A phenylalanine on one strand of the target, a restriction endonuclease from an Acholeplasmataceae bacterium, marked the site of a 64-residue helical minibinder. The structures and binding effects described here came from computation rather than experiment.

Target sequence: MMDIIKKDKNLPLKLIKDLPVLPRPYARDIYLFSTHVAGTSHAEGIDGIVRGLKEGDELRFLREPENMHDELAIAVITKKDEKIGYVPRFDNPVFARLLDAGKLLFGKIKAMSKIGNWHKIEIDIYLRD

Starting binder: SREEKLKFVLFDLADYFYRRARNRRERRRLEKFRADLERAEDDERELDEELRKLFYLYREIIRR

The predicted pose of the binder on its target:
């Protein structure tokens, strides 16, 4: 009984504020690469979106094979489903192949800064086991 | 399987890096990676370690 309860403390329930905390994915996340989000200046509403982001926030990657400029394009999406830009095109040959092979990749915000009107959002890319 | 697909992708990426290598040292590192990959089992943990090694090579050979 106690062992089961301790496992469940990890715990969807509530624990959550206090405990929140300990998603098992951390134990299996493998750092691969650091880069930035390309094209943030073209993301609609980017100023408002960035105000809601912080270091450590998780980002999703979504393939856009229909993208007319780059069939290997990978959109970067917040957990609120807001597109903030793309994985830099130079890296797409590597990451698109991994995504298309079914590997679960995600990003975490490493740093954010603003240079003029440009939002520089640096990210770390991880493999989730 | 996912493991088989990953292994094929790793070989494909190693060939991609090999064609972009600038000197004999870089080519030898990729040849060693390829040899190690050939010996790797179709096991997710082992292939994830090969993927990690591949990204060290990506940073040094391609991204510089």
């Amino acid at each position: 009984m106690m062992d089961i309860i301790k496992k469940d403390k990890n715990l969807p329930l509530k624990l959550i504020k206090d405990l929140p905390v300990l998603p098992r994915p951390y134990a299996r996340d493998i750092y691969l690469f650091s880069t930035h989000v390309a094209g943030t200046s073209h993301a609609e509403g980017i100023d408002g979106i960035v105000r809601g982001l912080k270091e450590g926030d998780e980002l999703r990657f979504l393939r856009e094979p229909e993208n007319m400029h780059d069939e290997l394009a990978i959109a970067v999406i917040t957990k609120k489903d807001e597109k903030i830009g793309y994985v830099p095109r130079f890296d797409n040959p590597v990451f698109a192949r991994l995504l298309d092979a079914g590997k679960l990749l995600f990003g975490k915000i490493k740093a954010m800064s603003k240079i003029g009107n440009w939002h520089k959002i640096e990210i770390d890319i991880y493999l989730r086991d | 399987s996912r493991e088989e697909k990953l292994k094929f992708v790793l070989f494909d990426l190693a060939d991609y890096f090999y064609r972009r290598a600038r000197n004999r040292r870089e080519r030898r590192r990729l040849e060693k990676f390829r040899a190690d990959l050939e010996r790797a089992e179709d096991d997710e943990r082992e292939l994830d370690e090969e993927l990690r090694k591949l990204f060290y090579l990506y940073r040094e050979i391609i991204r510089r």

That phenylalanine, F33, belonged to a hydrophobic patch with the target's I30, L32, F90, V94, F95 and L98, bordered by the charged D91, R97, K103 and D129. The binder laid its third helix across the patch, while its first helix met the target's V94, R97 and K103. Each variant was made from the current lead, initially the starting binder, and replacements are numbered along the binder.

The first replacement evaluated was F55Y, which badly hurt predicted binding. In the third helix, F55 had rested against the target's L32, F33, V94, F95 and L98, and the variant could not be placed reliably. Tyrosine adds only a hydroxyl, which probably found no partner in these greasy surroundings.

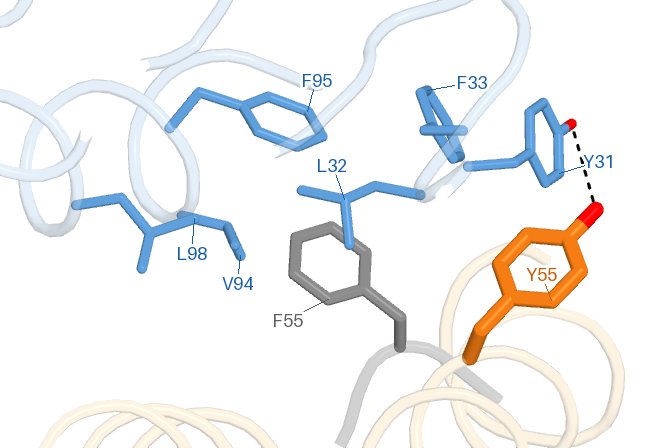
F55Y beside the target's L32, F33, V94, F95 and L98, with the old side chain gray, the new one orange and target residues blue. These views use one predicted model apiece and draw its polar contacts as dashes; a bond that most other predictions lack is treated as absent in the text.

Y58R, compared with the current lead, was predicted to reduce affinity sharply. The tyrosine had leaned on the target's F33 and V94 while hydrogen-bonding to D91. Arginine could in principle pair with that aspartate, but no dependable complex emerged, suggesting that the ring mattered.

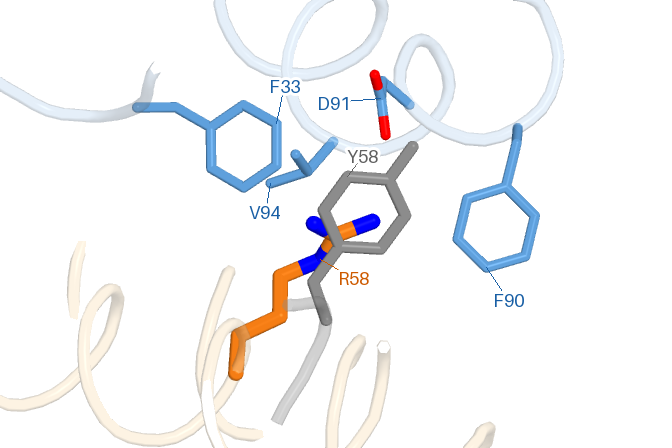
Y58R near the target's F33, D91 and V94.

With R52V made, modelled binding was greatly improved. The arginine had lain against the target's I30, whereas valine only grazed I30 and L32. Added contact thus could not explain the gain; perhaps a compact, uncharged side chain let the helix settle more comfortably against the strand. This variant became the current lead.

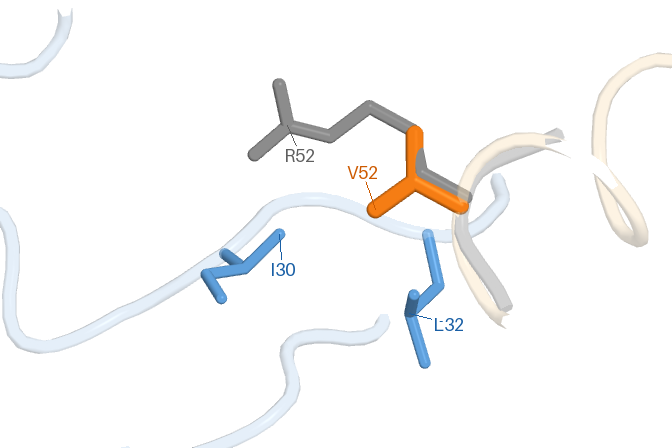
R52V beside the target's I30 and L32.

K5L/V9W/R59D yielded a far looser binder in the prediction, with no trustworthy pose. K5 had brushed the target's A101, V9 had touched R97, and R59 had lain on F33 while hydrogen-bonding to the backbone of L32. Aspartate cannot donate that bond and tryptophan may have crowded R97, but the effects could not be separated.

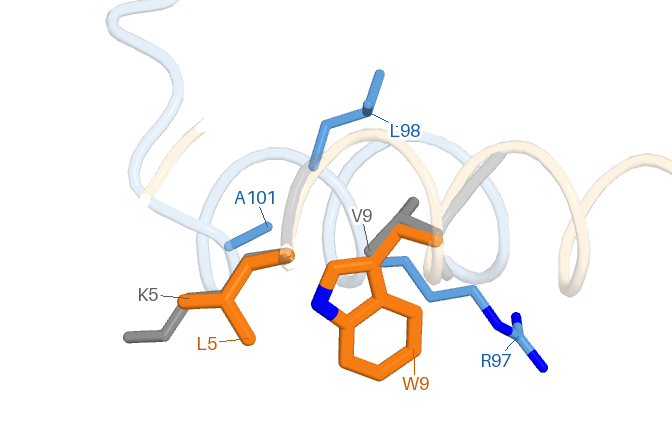
V9W and K5L, laid onto the earlier pose, near the target's R97, L98 and A101.

Under D48L, computed binding was essentially unaffected. The aspartate had touched the target's L127 and formed a salt bridge with K103, but sat close to the like charge of D129. Leucine lay against I30, L127 and D129, so lost attraction was plausibly balanced by better packing and less repulsion. The current lead kept D48.

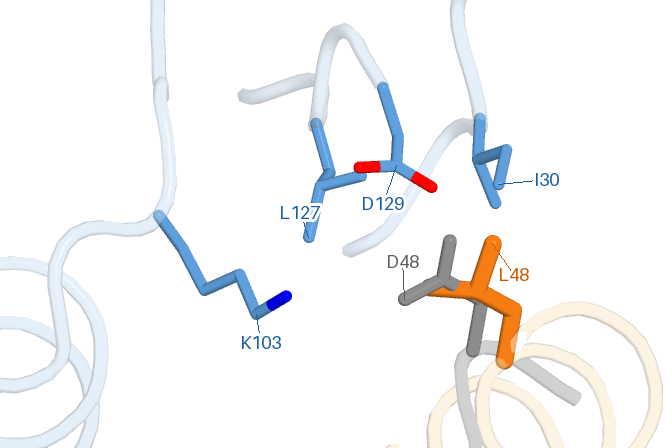
D48L among the target's I30, K103, L127 and D129.

In the model, Y58K left the binder much worse at binding. No credible pose remained once the tyrosine's contacts with the target's F33, V94 and D91 were given up. As with arginine, a flexible cation seemed a poor substitute for a flat ring carrying a hydroxyl.

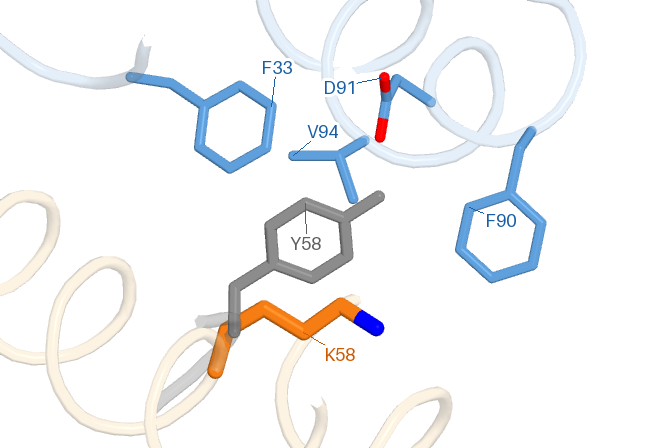
Y58K, laid onto the earlier pose, near the target's F33, D91 and V94.

V9E/D12Q/L13Q was evaluated next and severely hurt predicted binding, leaving the pose uncertain. These first-helix residues had all engaged the target's R97, D12 through a salt bridge, and L13 had also covered V94. Removing the charge pair while making two hydrophobic side chains polar probably undid this flank.

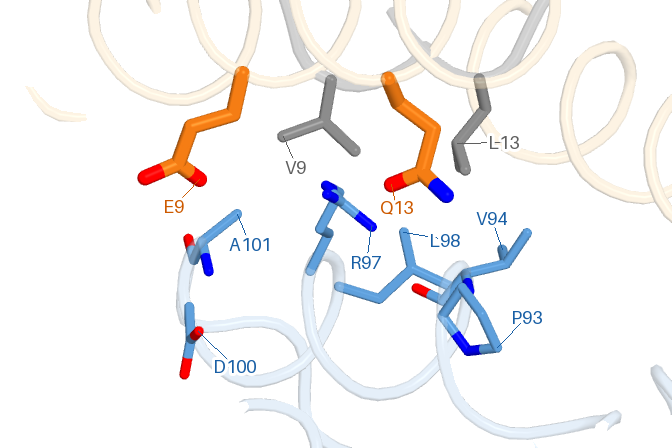
L13Q and V9E near the target's V94, R97 and L98.

R63K was predicted to lower affinity steeply. Lysine retained the arginine's contacts with the target's F33 and F90 and its salt bridge to D91, but the pose shifted and the binder's I62 left F90. Arginine's flat guanidinium group may have fixed the end of the helix in a way that charge alone could not.

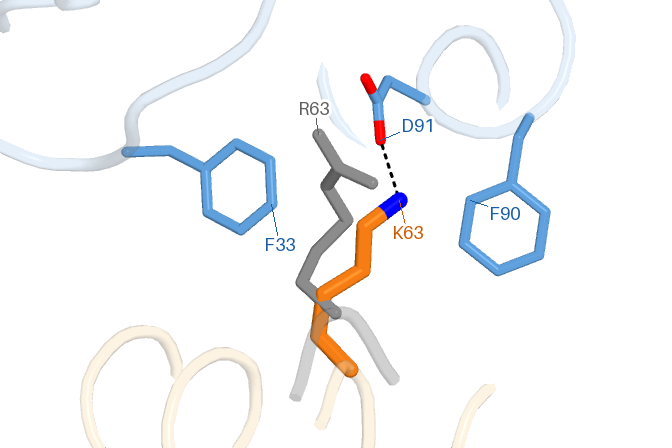
R63K near the target's F33, F90 and D91, with the old binder laid onto the new pose.

With V52L, binding was expected to be compromised. Leucine pressed on the target's I30, which valine had only skimmed, but the binder's D48 lost touch with L127, and its L51 with L32. The longer side chain apparently propped the helix away from the strands, consistent with the benefit of shortening R52.

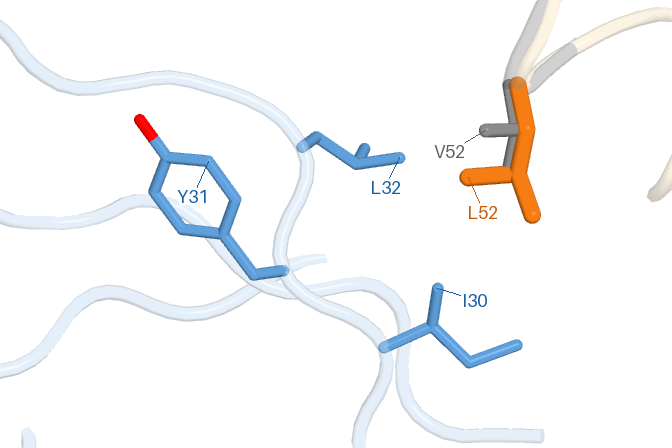
V52L beside the target's I30, Y31 and L32.

Y16W/L51I/I62Q gave a looser modelled binder. Tryptophan extended the tyrosine's contact with the target's P93 to V94, and glutamine stayed on F90. Isoleucine kept L98 and reached K103 and L127, but relinquished L32. Elsewhere, the binder's L13 slipped off R97 and its R63 off F33. With gains and losses so mixed, no single cause stood out.

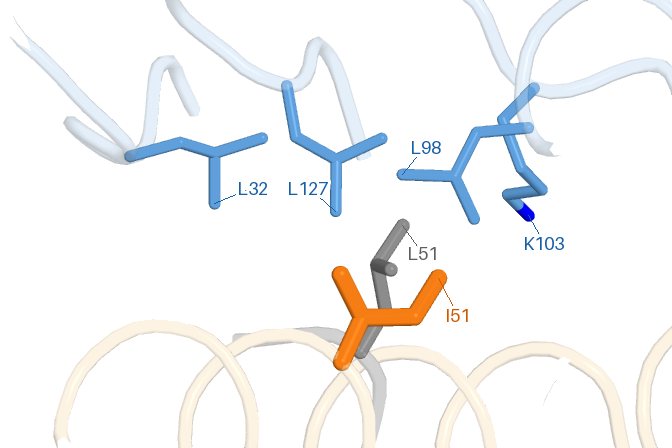
L51I among the target's L32, L98, K103 and L127.

Under D12N/E44R/R59Y, predicted binding was much worse, and no pose could be trusted. Reversing the charge of E44 might have suited the target's nearby D129, but the variant also gave up the salt bridge from D12 to R97 and the arginine that bonded to the backbone of L32. Either loss could have contributed.

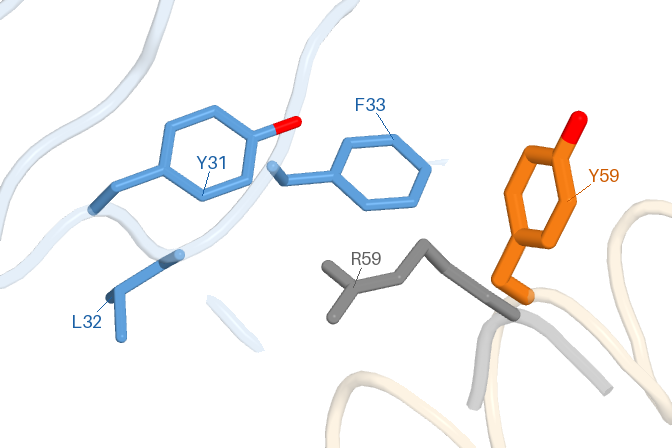
R59Y near the target's Y31, L32 and F33.

F17M appeared in the model to leave the binder far poorer at binding. The first-helix phenylalanine had rested on the target's V94, while methionine made no lasting contact. A rigid ring probably filled this space better than a flexible chain of similarly nonpolar character.

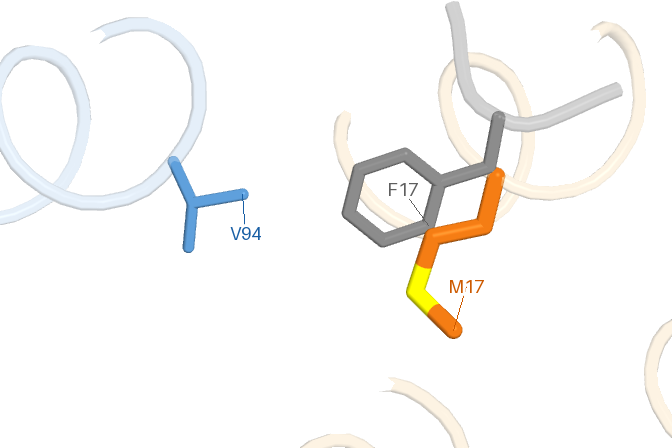
F17M near the target's V94.

On evaluation, L6F/L13F/R45F hurt computed binding substantially. F6 stayed against the target's K103, F13 added L98 to the leucine's contacts with V94 and R97, and F45 lost the arginine's faint touch on R24. The pose shifted, so the extra bulk may have displaced the binder despite the added contact.

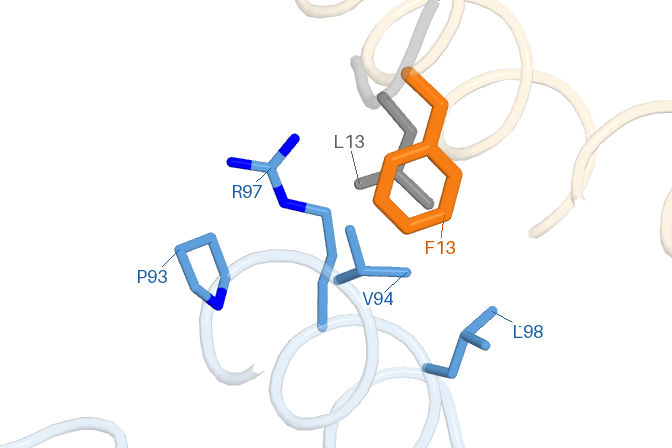
L13F near the target's P93, V94, R97 and L98.

R45H/D48K/R63P was predicted to cut affinity heavily. H45 lost contact with the target's R24, and K48 formed a salt bridge with D129 in place of the aspartate's with K103. Proline, which disrupts helices, scarcely reached F90, although the binder's R64 took over the contacts with F33 and D91. The binder's L51 also left L98. The new charge pairs evidently did not compensate.

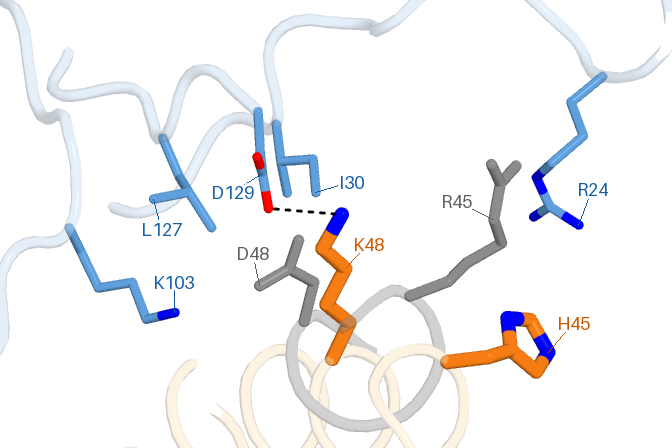
D48K and R45H near the target's R24, K103 and D129.

With F11L/D48N/F55V, modelled binding was improved. Position 11 stayed off the interface. Asparagine hydrogen-bonded to both K103 and D129 of the target, removing the like-charge pairing while keeping L127. Valine retained L32, F33 and F95 but gave up V94 and L98. Meanwhile, the binder's R45 gained a salt bridge to D129, and its L51 reached K103 and L127. Better polar matching and a closer-seated helix were plausible reasons, though no replacement was tested alone. All three joined V52 in the current lead.

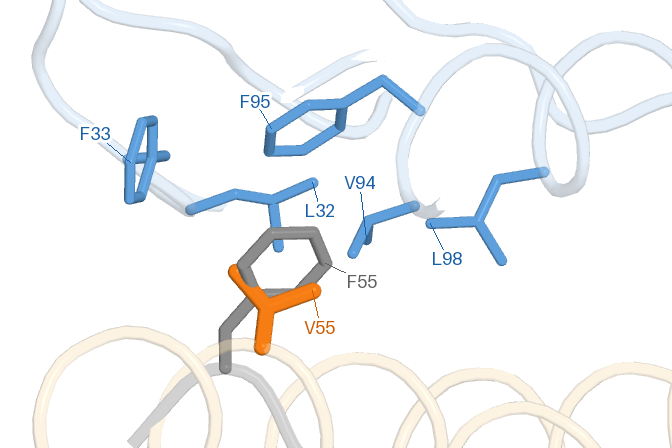
F55V beside the target's L32, F33, V94, F95 and L98.

V9K/L51F/V52T produced a much looser binder by prediction, without a reliable pose. Lysine put a positive charge where V9 had met the target's R97. Phenylalanine enlarged a residue already enclosed by L32, L98, K103 and L127, and threonine brought a hydroxyl to I30 and L32. Repulsion, crowding and buried polarity were all possible causes.

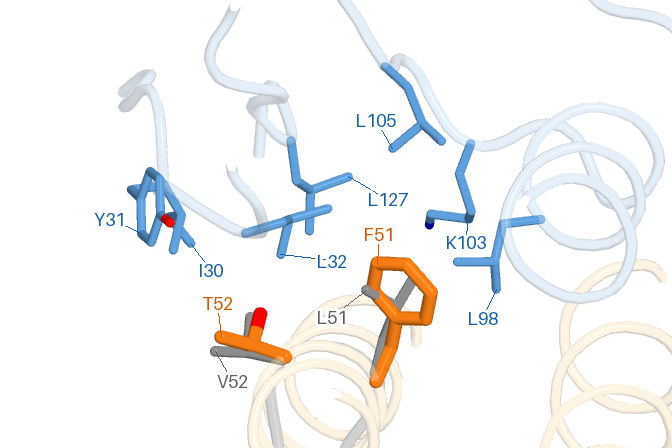
L51F and V52T, laid onto the earlier pose, near the target's I30, L32, L98 and L127.

Under E3F, computed binding was about the same. Near the start of the first helix, neither side chain held any steady contact with the target, so the ring had little to offer. The current lead kept E3.

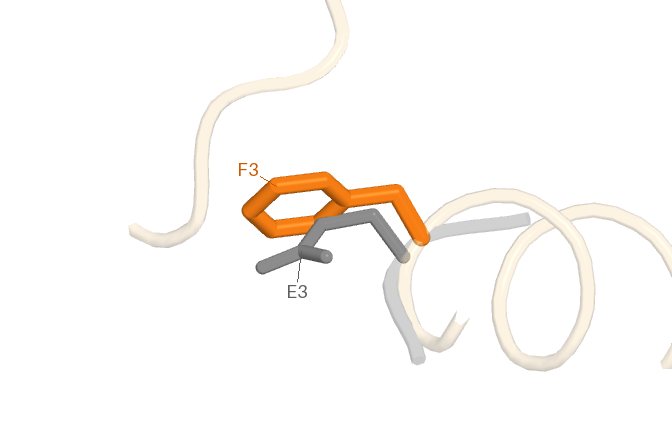
E3F, with no target residue close enough to be drawn.

In the model, R2K/F17Q/L51S left the binder markedly worse at binding. Lysine lost a glancing contact with the target's A101, glutamine abandoned V94, and serine only brushed L98 and K103 in the hollow that leucine had filled. The binder's E44 also lost its salt bridge to K103, and its V55 left F33. Stripping away two hydrophobic supports was the likeliest explanation.

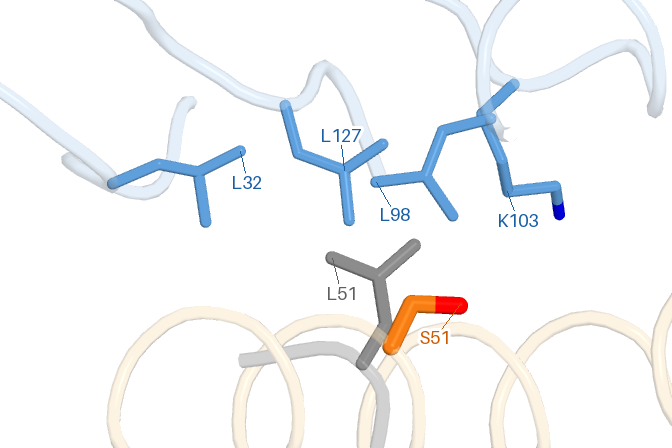
L51S among the target's L32, L98, K103 and L127.

The best design overall carried F11L/D48N/R52V/F55V. It was predicted to bind far better than the starting binder, with a confidently modelled interface.

Final binder: SREEKLKFVLLDLADYFYRRARNRRERRRLEKFRADLERAEDDERELNEELVKLVYLYREIIRR

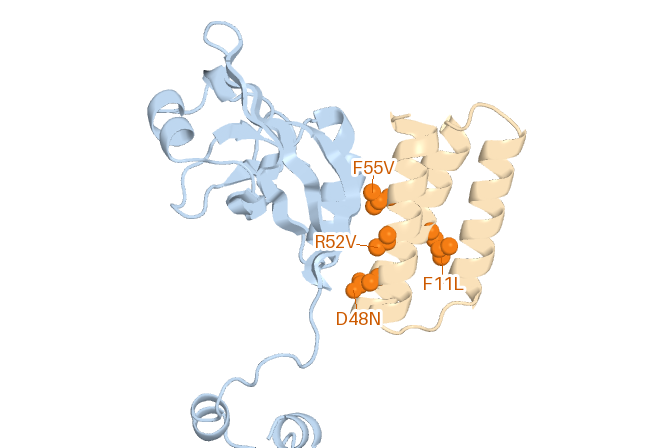
The final complex, with the target pale blue, the binder pale orange and side chains that differ from the start as orange spheres.

Against this target, the predictions favored a closely fitted nonpolar center on the third helix: leucine at binder position 51, a small valine at 52, and a hydroxyl-free hydrophobic residue at 55, where valine sufficed in the final combination. Around it they favored Y58 and R63 to combine packing on the target's F33 with polar bonds to D91, and the leading designs all kept R59 for the backbone of L32. A neutral amide at binder position 48 suited the space between the target's K103 and D129, although leucine was tolerated. On the first helix, the predictions favored the F17 ring against the target's V94 and, on evidence from combined replacements, V9, D12 and L13 around R97. They weighed against long side chains at 52, polar groups in the hydrophobic center, flexible substitutes for the rings at 17 and 58, and lysine in place of R63.